Reshaping an antibody against a bacterial thioesterase-like protein

The surface this antibody covers runs from the target's N-terminal loop, across several beta strands, to the side of a helix. The target is a fluoroacetyl-CoA-specific thioesterase-like domain-containing protein from Pseudomonadota, and the binder is an antibody Fv.

Target sequence: MPPELVPGVSHTRRIIVERDRTIGFMGEEFRVYATPSMIDDVEHACRDFLVKFLTGEQDSVGARVEIDHLAPTLVGMWAEIRVEIAAVEKRRVSFSFQVHDAVEVVGRGIHVRFIVDKPKTAERLAAKKIKASSVPGAFPN

Starting design: VH: QVQLVQSGSEVKKPGASVTVSCKASGYTSTLYGVHWVRQAPGQGLEWIGWINGFNGETNYGQKFEDRVSMTRETSISTAYMELRSLRSDDTAVYYCLTLHWDDTQYNQYWGQGTLVTVSS VL: DIQMTQSPSTLSASVGDRVTITCRASQTIDSYLAWYQQKPGKAPNILIYKASNLINGVPARFSGGGSGTEFTLTISGLQPDDFATYYCQQYKKLPGTFGQGTKVEIK

This is the structural model for those sequences.
């Protein structure tokens, strides 16, 4: 476990809410930053931060997301993904986060990642593929 | 640039309490997690604890667990450290600091320090 | 807690000298050691993390070395701005503990 990853260390990433990050369920005039996109942005911010301190043989996988999407953000606005390490337990890294746009807090929550060894993960995926191949219909079409 | 501005020096009697404030300002006024350390005269630095900036969870050094409380007021970007049941060996300069990685570099931002003197 | 012991406690040197400060941990901390500089009346400034990685803006005359239990900070070609107190800190395990400091004085 890289000990640069200690509780209280923070990181910030700014993104632009481009159209492909938005949702238009209520029609075009109501198009705003989509909750799934915010989750994706938080995951990438946390993962990309962790990987800076990992070896080339390591990465992380997401294990948990809790998010409150508190307010809308308009197409074209920036949003900042602000993350802070809340706890580190062996390979388990817990982040707290807030998402701000230019006006207000628009999201907050937690995200948990596990640091994994790429070779071991590849072995687990290969084993999963073998197991899935024996399940009828696991790969439709 | 991030600036951390702490409250002024304090003189206290044994048995009293002290609260030191730490206000974040500048480029990011968002209150990130705040660490507290102290430095007794002629001594090295001693870690006291930490409060999460976003959810308020705390982690205290075992030496301080029964006597310290860390809180925050996010609306004014301010963290607080209260140390209770003061003793003369609590005389020290108390610092707040944040630990922050931007895209390419590690930054530590320290408050200016708050002298707390405990004397009878 | 992991105890950190620095030596020497005080070091007298002249501008241009090469000085070396040693920090010893009571148990292995791998390479998870930071070095700080502190001038009178000021907060500490971090110089080095992970034993040998210079913080951006720190002059190249500063270098760190070591792993396990024994670490060094070296200043090659001491400058007037370098007269200060230096601390090591382990951050492998909480609480992150500091050495007692080494004061570098002008001679």
């Amino acid at each position: 476990m890289p000990p640069e990853l200690v509780p209280g260390v923070s990181h910030t990433r700014r993104i632009i809410v481009e159209r492909d990050r938005t949702i238009g369920f209520m029609g075009e005039e109501f198009r705003v930053y989509a909750t799934p996109s915010m989750i994706d942005d938080v995951e990438h911010a946390c993962r990309d931060f962790l990987v800076k301190f990992l070896t080339g043989e390591q990465d992380s996988v997401g294990a948990r997301v809790e998010i409150d999407h508190l307010a809308p953000t308009l197409v074209g606005m920036w949003a900042e993904i602000r993350v802070e390490i809340a706890a580190v337990e062996k390979r388990r890294v817990s982040f707290s986060f807030q998402v701000h746009d230019a006006v207000e807090v628009v999201g907050r929550g937690i995200h948990v990642r596990f640091i994994v060894d790429k070779p071991k993960t590849a072995e687990r995926l290969a084993a999963k593929k073998i197991k899935a191949s024996s399940v009828p219909g696991a790969f439709p079409n | 640039q991030v600036q951390l501005v702490q409250s002024g020096s304090e003189v206290k009697k044994p048995g009293a309490s002290v609260t030191v404030s730490c206000k974040a300002s500048g480029y990011t006024s968002t209150l990130y997690g705040v660490h507290w350390v102290r430095q007794a005269p002629g001594q090295g630095l001693e870690w006291i604890g930490w409060i999460n900036g976003f959810n308020g969870e705390t982690n205290y050094g075992q030496k301080f667990e029964d006597r310290v409380s860390m809180t925050r007021e996010t609306s004014i970007s301010t963290a607080y450290m209260e140390l209770r049941s003061l003793r003369s060996d609590d005389t020290a300069v108390y610092y707040c600091l944040t630990l922050h990685w931007d895209d390419t570099q590690y930054n530590q931002y320290w408050g200016q320090g708050t002298l707390v003197t405990v004397s009878s | 807690d992991i105890q950190m012991t620095q030596s020497p406690s005080t070091l007298s040197a002249s501008v241009g000298d090469r000085v070396t400060i040693t920090c010893r941990a009571s148990q292995t901390i791998d390479s998870y050691l930071a070095w700080y500089q502190q001038k009178p009346g000021k907060a500490p400034n971090i110089l080095i993390y992970k034993a040998s990685n210079l913080i951006n803006g720190v002059p190249a005359r500063f270098s760190g070395g070591g792993s396990g239990t024994e670490f060094t900070l070296t200043i090659s070609g001491l400058q007037p701005d370098d007269f200060a107190t230096y601390y090591c800190q382990q951050y492998k395990k909480l609480p992150g503990t500091f050495g007692q400091g080494t004061k570098v004085e002008i001679k």

HC and LC mark the binder's heavy and light chains, each numbered sequentially rather than by an antibody scheme. All structures and outcomes here are computed predictions, not measurements. Each step makes a few swaps in the running best and is compared with it.

Do HC N52D, HC N107K and LC G96F help or hurt? They help predicted binding greatly, and all three enter the running best. LC G96 has no steady contact, whereas phenylalanine rests against target V6, as LC Y91 now does too. HC D52 keeps a hydrogen bond to target S96 but trades one to target E84 for a close approach of like charges. HC 107 stays out of steady contact. The hydrophobic packing is the likeliest benefit, though no swap is tested alone.

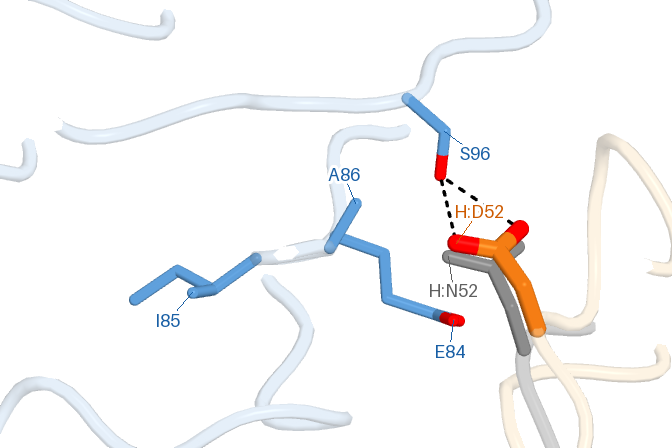
HC N52D near target E84 and S96, with the old side chain gray, the new one orange and target residues blue. Throughout, dashed lines are the polar contacts of just the one model drawn; the description keeps to bonds found in a majority of the models.

Are HC T28R and HC D52G likely to hurt the interaction? Yes, the prediction is far worse. HC T28 only grazes target R82, while arginine lies against target W78 and brings its positive charge near target R14. Glycine at HC 52 gives up the hydrogen bond to target S96. Repulsion and the missing bond could both contribute, and neither swap is kept.

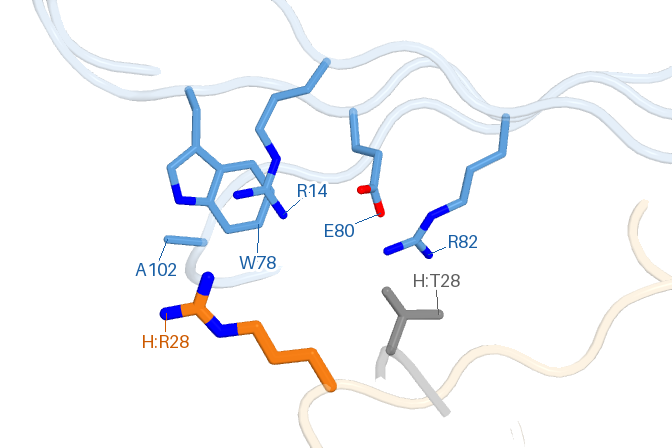
HC T28R with target R14, W78 and R82.

Do HC T30Q and HC G53Q favour or disfavour binding? They strongly disfavour it in the model and are dropped. In the running best, HC T30 hydrogen-bonds to target R82, and the HC G53 backbone to target E84. The variant cannot be placed reliably on the target, so what the longer glutamines do is unknown.

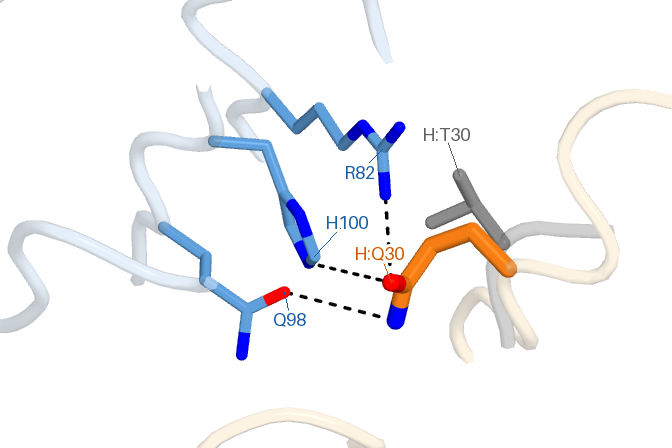
HC T30Q with target R82, Q98 and H100.

Is the variant with HC Y32L, HC D103Q and HC Y106V a gain, a loss or neutral? A large predicted loss, so the running best stands. Beforehand, HC Y32 leans on target S10 and hydrogen-bonds to target T12, the HC D103 backbone bonds to target K52, and HC Y106 brushes target V9. Leucine has no hydroxyl to offer, but with no dependable arrangement for the new complex, the cause stays open.

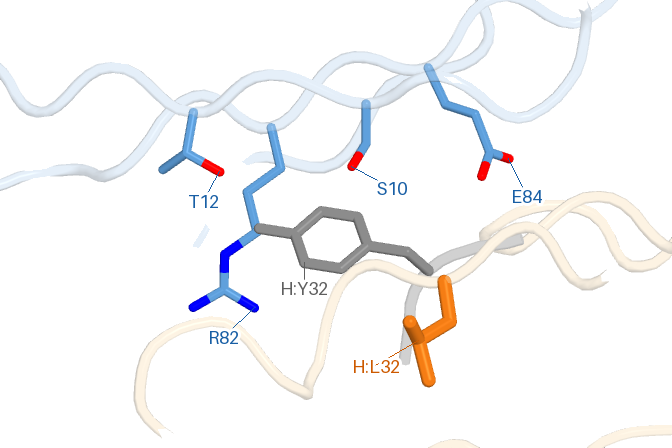
HC Y32L with target S10, T12, R82 and E84.

Does the variant with HC T28L, HC N55S and HC D102Y lose affinity? Yes, predicted affinity falls sharply, and it is set aside. The original residues make only glancing contact: HC T28 with target R82, HC N55 with target S96 and I110, and HC D102 with target H11. The variant's placement is uncertain, and these light contacts do not explain the loss.

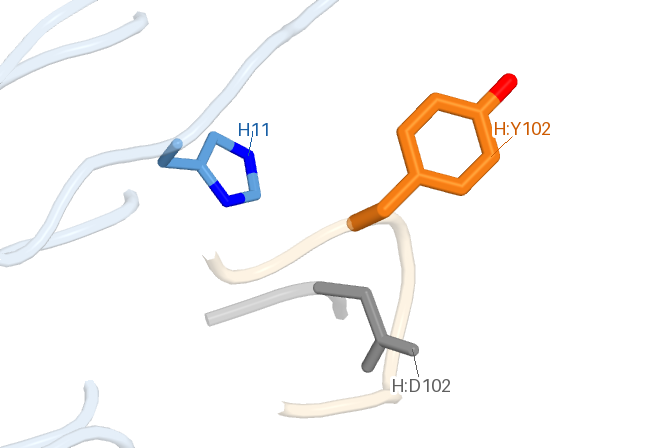
HC D102Y with target H11.

Assume HC D52N, HC K107Q and LC Y91T are introduced: is binding predicted to drop? Yes, steeply, and none is kept. The restored HC N52 still bonds to target S96, and HC 107 still has no steady partner. LC T91 gains a hydrogen bond to target E4 but abandons tyrosine's packing against target P3 and V6, while LC Y32 loses contact with target M1 and P3. This nonpolar stretch may be better served by a broad ring than by a small polar group.

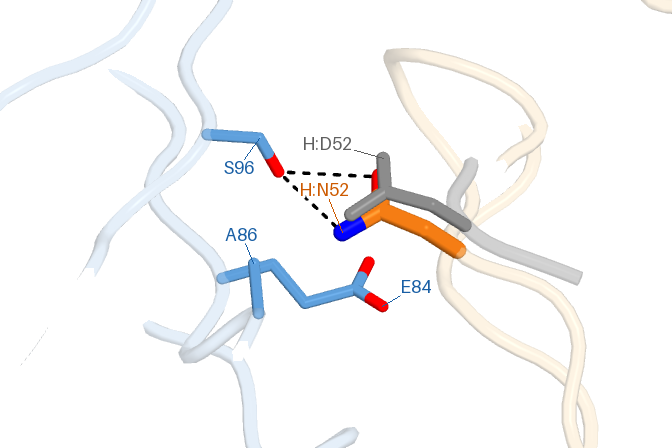
HC D52N with target E84, A86 and S96.

Do HC Y32G and HC E57K help or hurt? They help, by prediction, and both join the running best. Glycine sheds tyrosine's contacts with target S10 and T12 and only skims target E84. HC 57 has no steady contact before or after, and HC H100 loses contacts with target S10 and H11. The contacts do not account for this improvement.

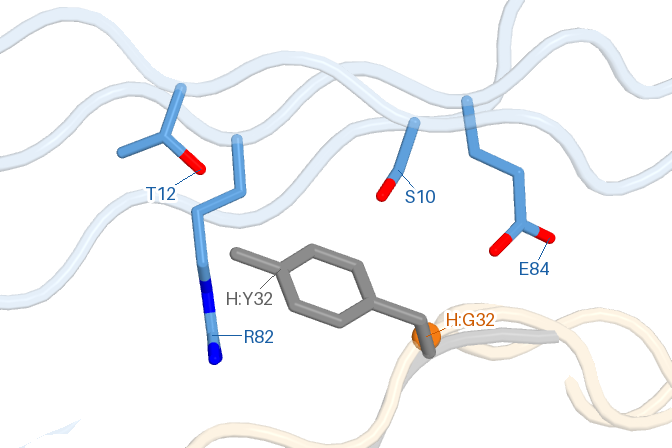
HC Y32G with target S10, T12, R82 and E84.

Would HC F54I and HC N55D be likely to hurt the interaction? Yes, it is predicted to suffer badly, so both are discarded. HC F54 spreads across target R82, E84, S96, F97 and Q98. Isoleucine keeps the S96 to Q98 stretch and reaches target R108, but leaves R82 and E84. HC D55 loses asparagine's faint touch on target S96 and I110. A branched side chain probably covers these strands less well than a flat ring, though the added charge may also matter.

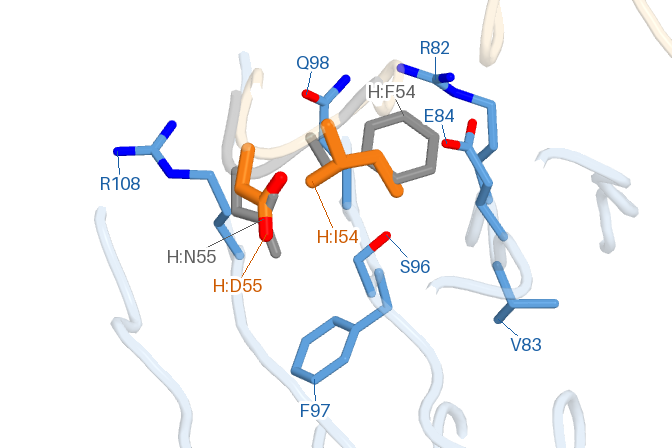
HC F54I and HC N55D with target R82, E84, S96, F97, Q98 and R108.

Do HC W50L, HC W101M and HC D103E favour or disfavour binding? They heavily disfavour modelled binding and go no further. HC L50 still meets target P7 and G8 but no longer A86. HC M101 preserves the backbone bonds to target S10 and H11 and touches target P3 and F49, but loses tryptophan's contacts with target E4, V9 and F53. HC 103 goes from light contact to a backbone bond with target K52, which apparently cannot offset the loss of two large rings.

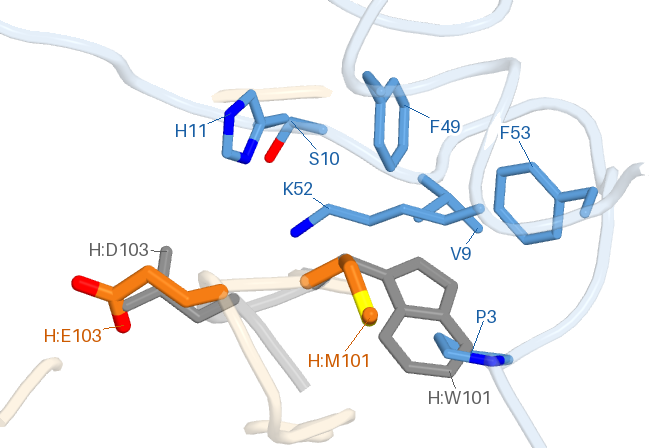
HC W101M and HC D103E with target P3, V9, F49, K52 and F53.

Should HC L99M with HC W101Y count as a gain, a loss or neutral? A predicted loss, leaving the running best unchanged. Methionine reproduces leucine's contacts with target V6, G8, V9 and S10. Tyrosine retains the backbone bonds and the packing against target F49 and F53, but loses target E4 and V9. The smaller ring seems to do only part of tryptophan's job.

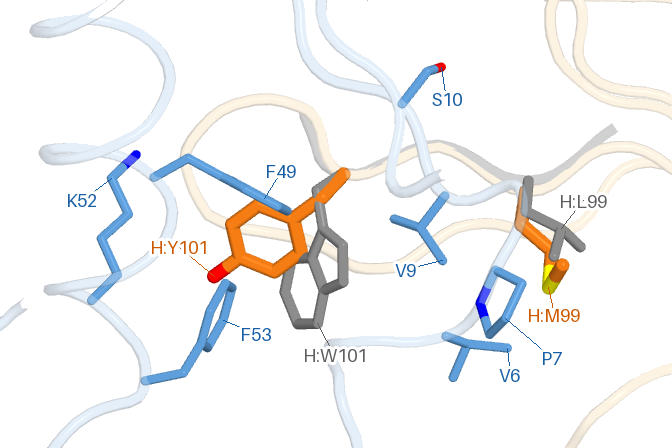
HC W101Y and HC L99M with target V6, V9, S10, F49 and F53.

Does the variant with HC W50F, HC F54L and HC L99P lose affinity? Yes, the computed loss is large, and it is dropped. No trustworthy pose emerges, so only the old contacts offer clues. The swaps shrink HC W50, which covers target P7, G8 and A86, and remove the HC F54 ring from the strands. Proline also lacks an amide hydrogen and could disrupt the backbone pairing of HC 99 with target S10.

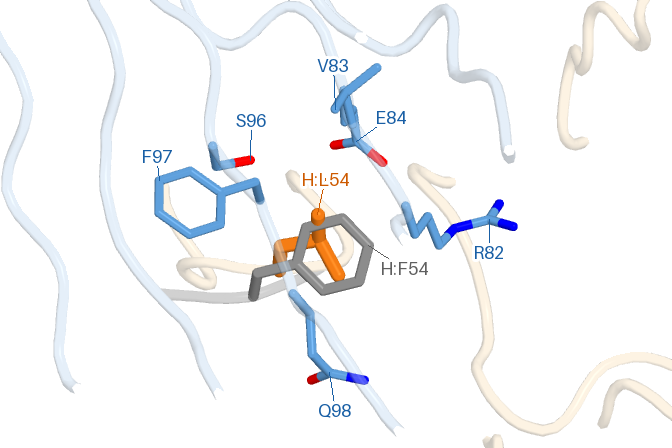
HC F54L with target R82 to E84 and S96 to Q98.

Suppose HC S29G and HC G53F are introduced: is binding predicted to drop? No, it is predicted to rise, and the running best takes both. HC S29 has no steady contact, but glycine makes a backbone hydrogen bond to target T12. Nearby, HC Y27 gains a bond to target E80, and the HC T30 backbone one to target S10. HC F53 simply keeps the backbone bond to target E84. Glycine's flexibility may let its loop settle closer, though either swap could be responsible.

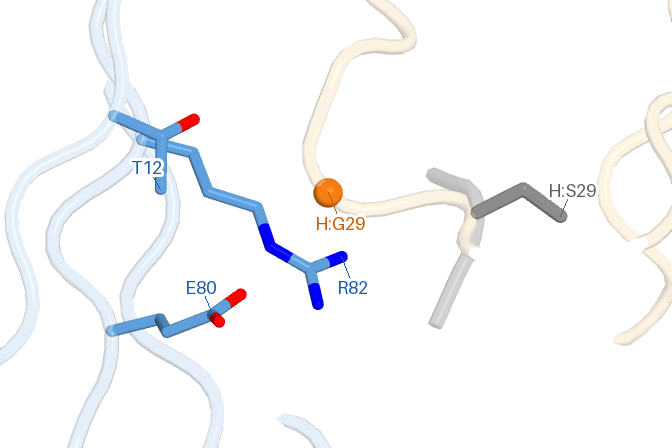
HC S29G with target T12, E80 and R82, the old binder laid onto the new pose.

Do HC T28P, HC F54Y and LC F96L help or hurt? They hurt predicted binding severely and are not kept. HC Y54 retains most of phenylalanine's contacts and adds a hydrogen bond to target R82. HC P28 loses a slight touch on that residue, and the bonds from HC Y27 and HC G29 to target E80 and T12 disappear. LC L96 only grazes target V6, where phenylalanine covers V6 and P7. A stiffer loop and thinner packing are both plausible causes.

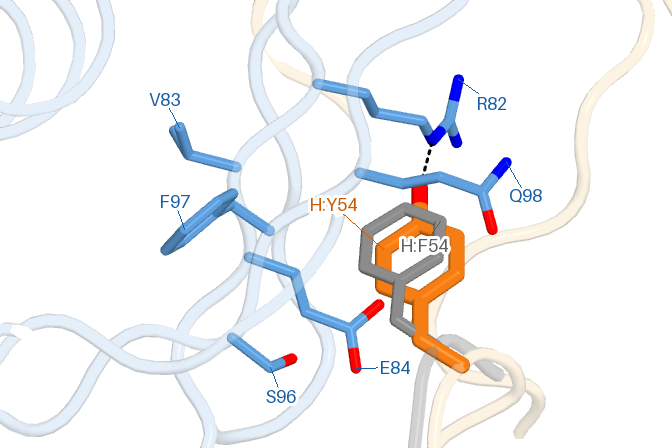
HC F54Y with target R82 to E84 and S96 to Q98.

Are LC Y91F and LC F96T likely to hurt the interaction? Yes, the modelled interaction is far worse, and the running best holds. LC F91 keeps target V6 but loses P3, and LC T96 lets go of target V6 and P7. The HC Y27 and HC G29 bonds vanish again, here without any HC swap, suggesting that LC packing helps position the whole antibody.

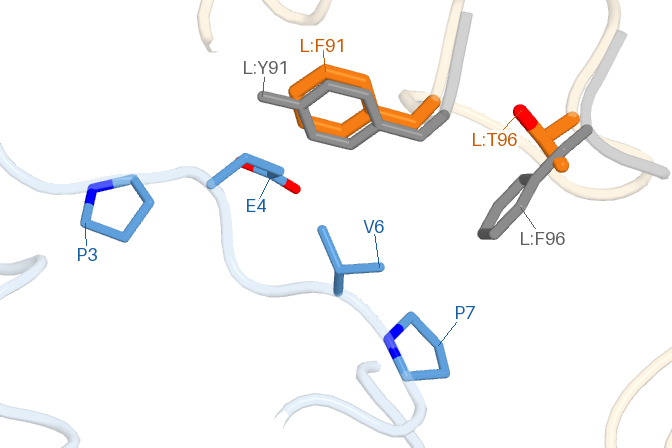
LC Y91F and LC F96T with target P3, E4, V6 and P7.

The overall best carries HC S29G, Y32G, N52D, G53F, E57K and N107K, plus LC G96F. It is predicted to bind far better than the start, with a confidently modelled interface.

Final design: VH: QVQLVQSGSEVKKPGASVTVSCKASGYTGTLGGVHWVRQAPGQGLEWIGWIDFFNGKTNYGQKFEDRVSMTRETSISTAYMELRSLRSDDTAVYYCLTLHWDDTQYKQYWGQGTLVTVSS VL: DIQMTQSPSTLSASVGDRVTITCRASQTIDSYLAWYQQKPGKAPNILIYKASNLINGVPARFSGGGSGTEFTLTISGLQPDDFATYYCQQYKKLPFTFGQGTKVEIK

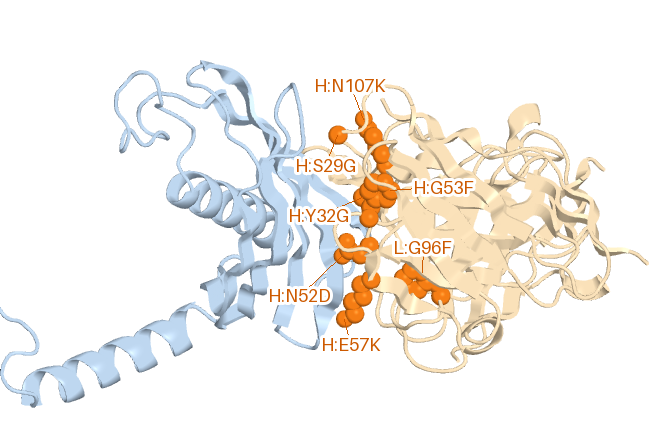
The final complex, with the target pale blue, the binder pale orange and side chains that differ from the start as orange spheres.

The predictions favour a binder that pairs its backbone with target S10 through HC 99 and 101 and surrounds that pairing with large hydrophobic side chains. That means leucine at HC 99, tryptophan at HC 101 spanning target V9, F49 and F53, tryptophan at HC 50 over target P7, G8 and A86, and phenylalanine at HC 54 across the strands. The target's N-terminal loop appears to suit rings at LC Y32, Y91 and F96, with LC K50 forming a salt bridge to target E4.

The favoured design also has glycines at HC 29 and 32 and a hydrogen-bond partner for target S96 at HC 52. Because the swaps come in groups, each preference is an inference. Together, the predictions argue against shrinking the aromatics at HC 50, 54 and 101 or LC 91 and 96, placing positive charge near target R14, and putting proline at HC 28 or 99.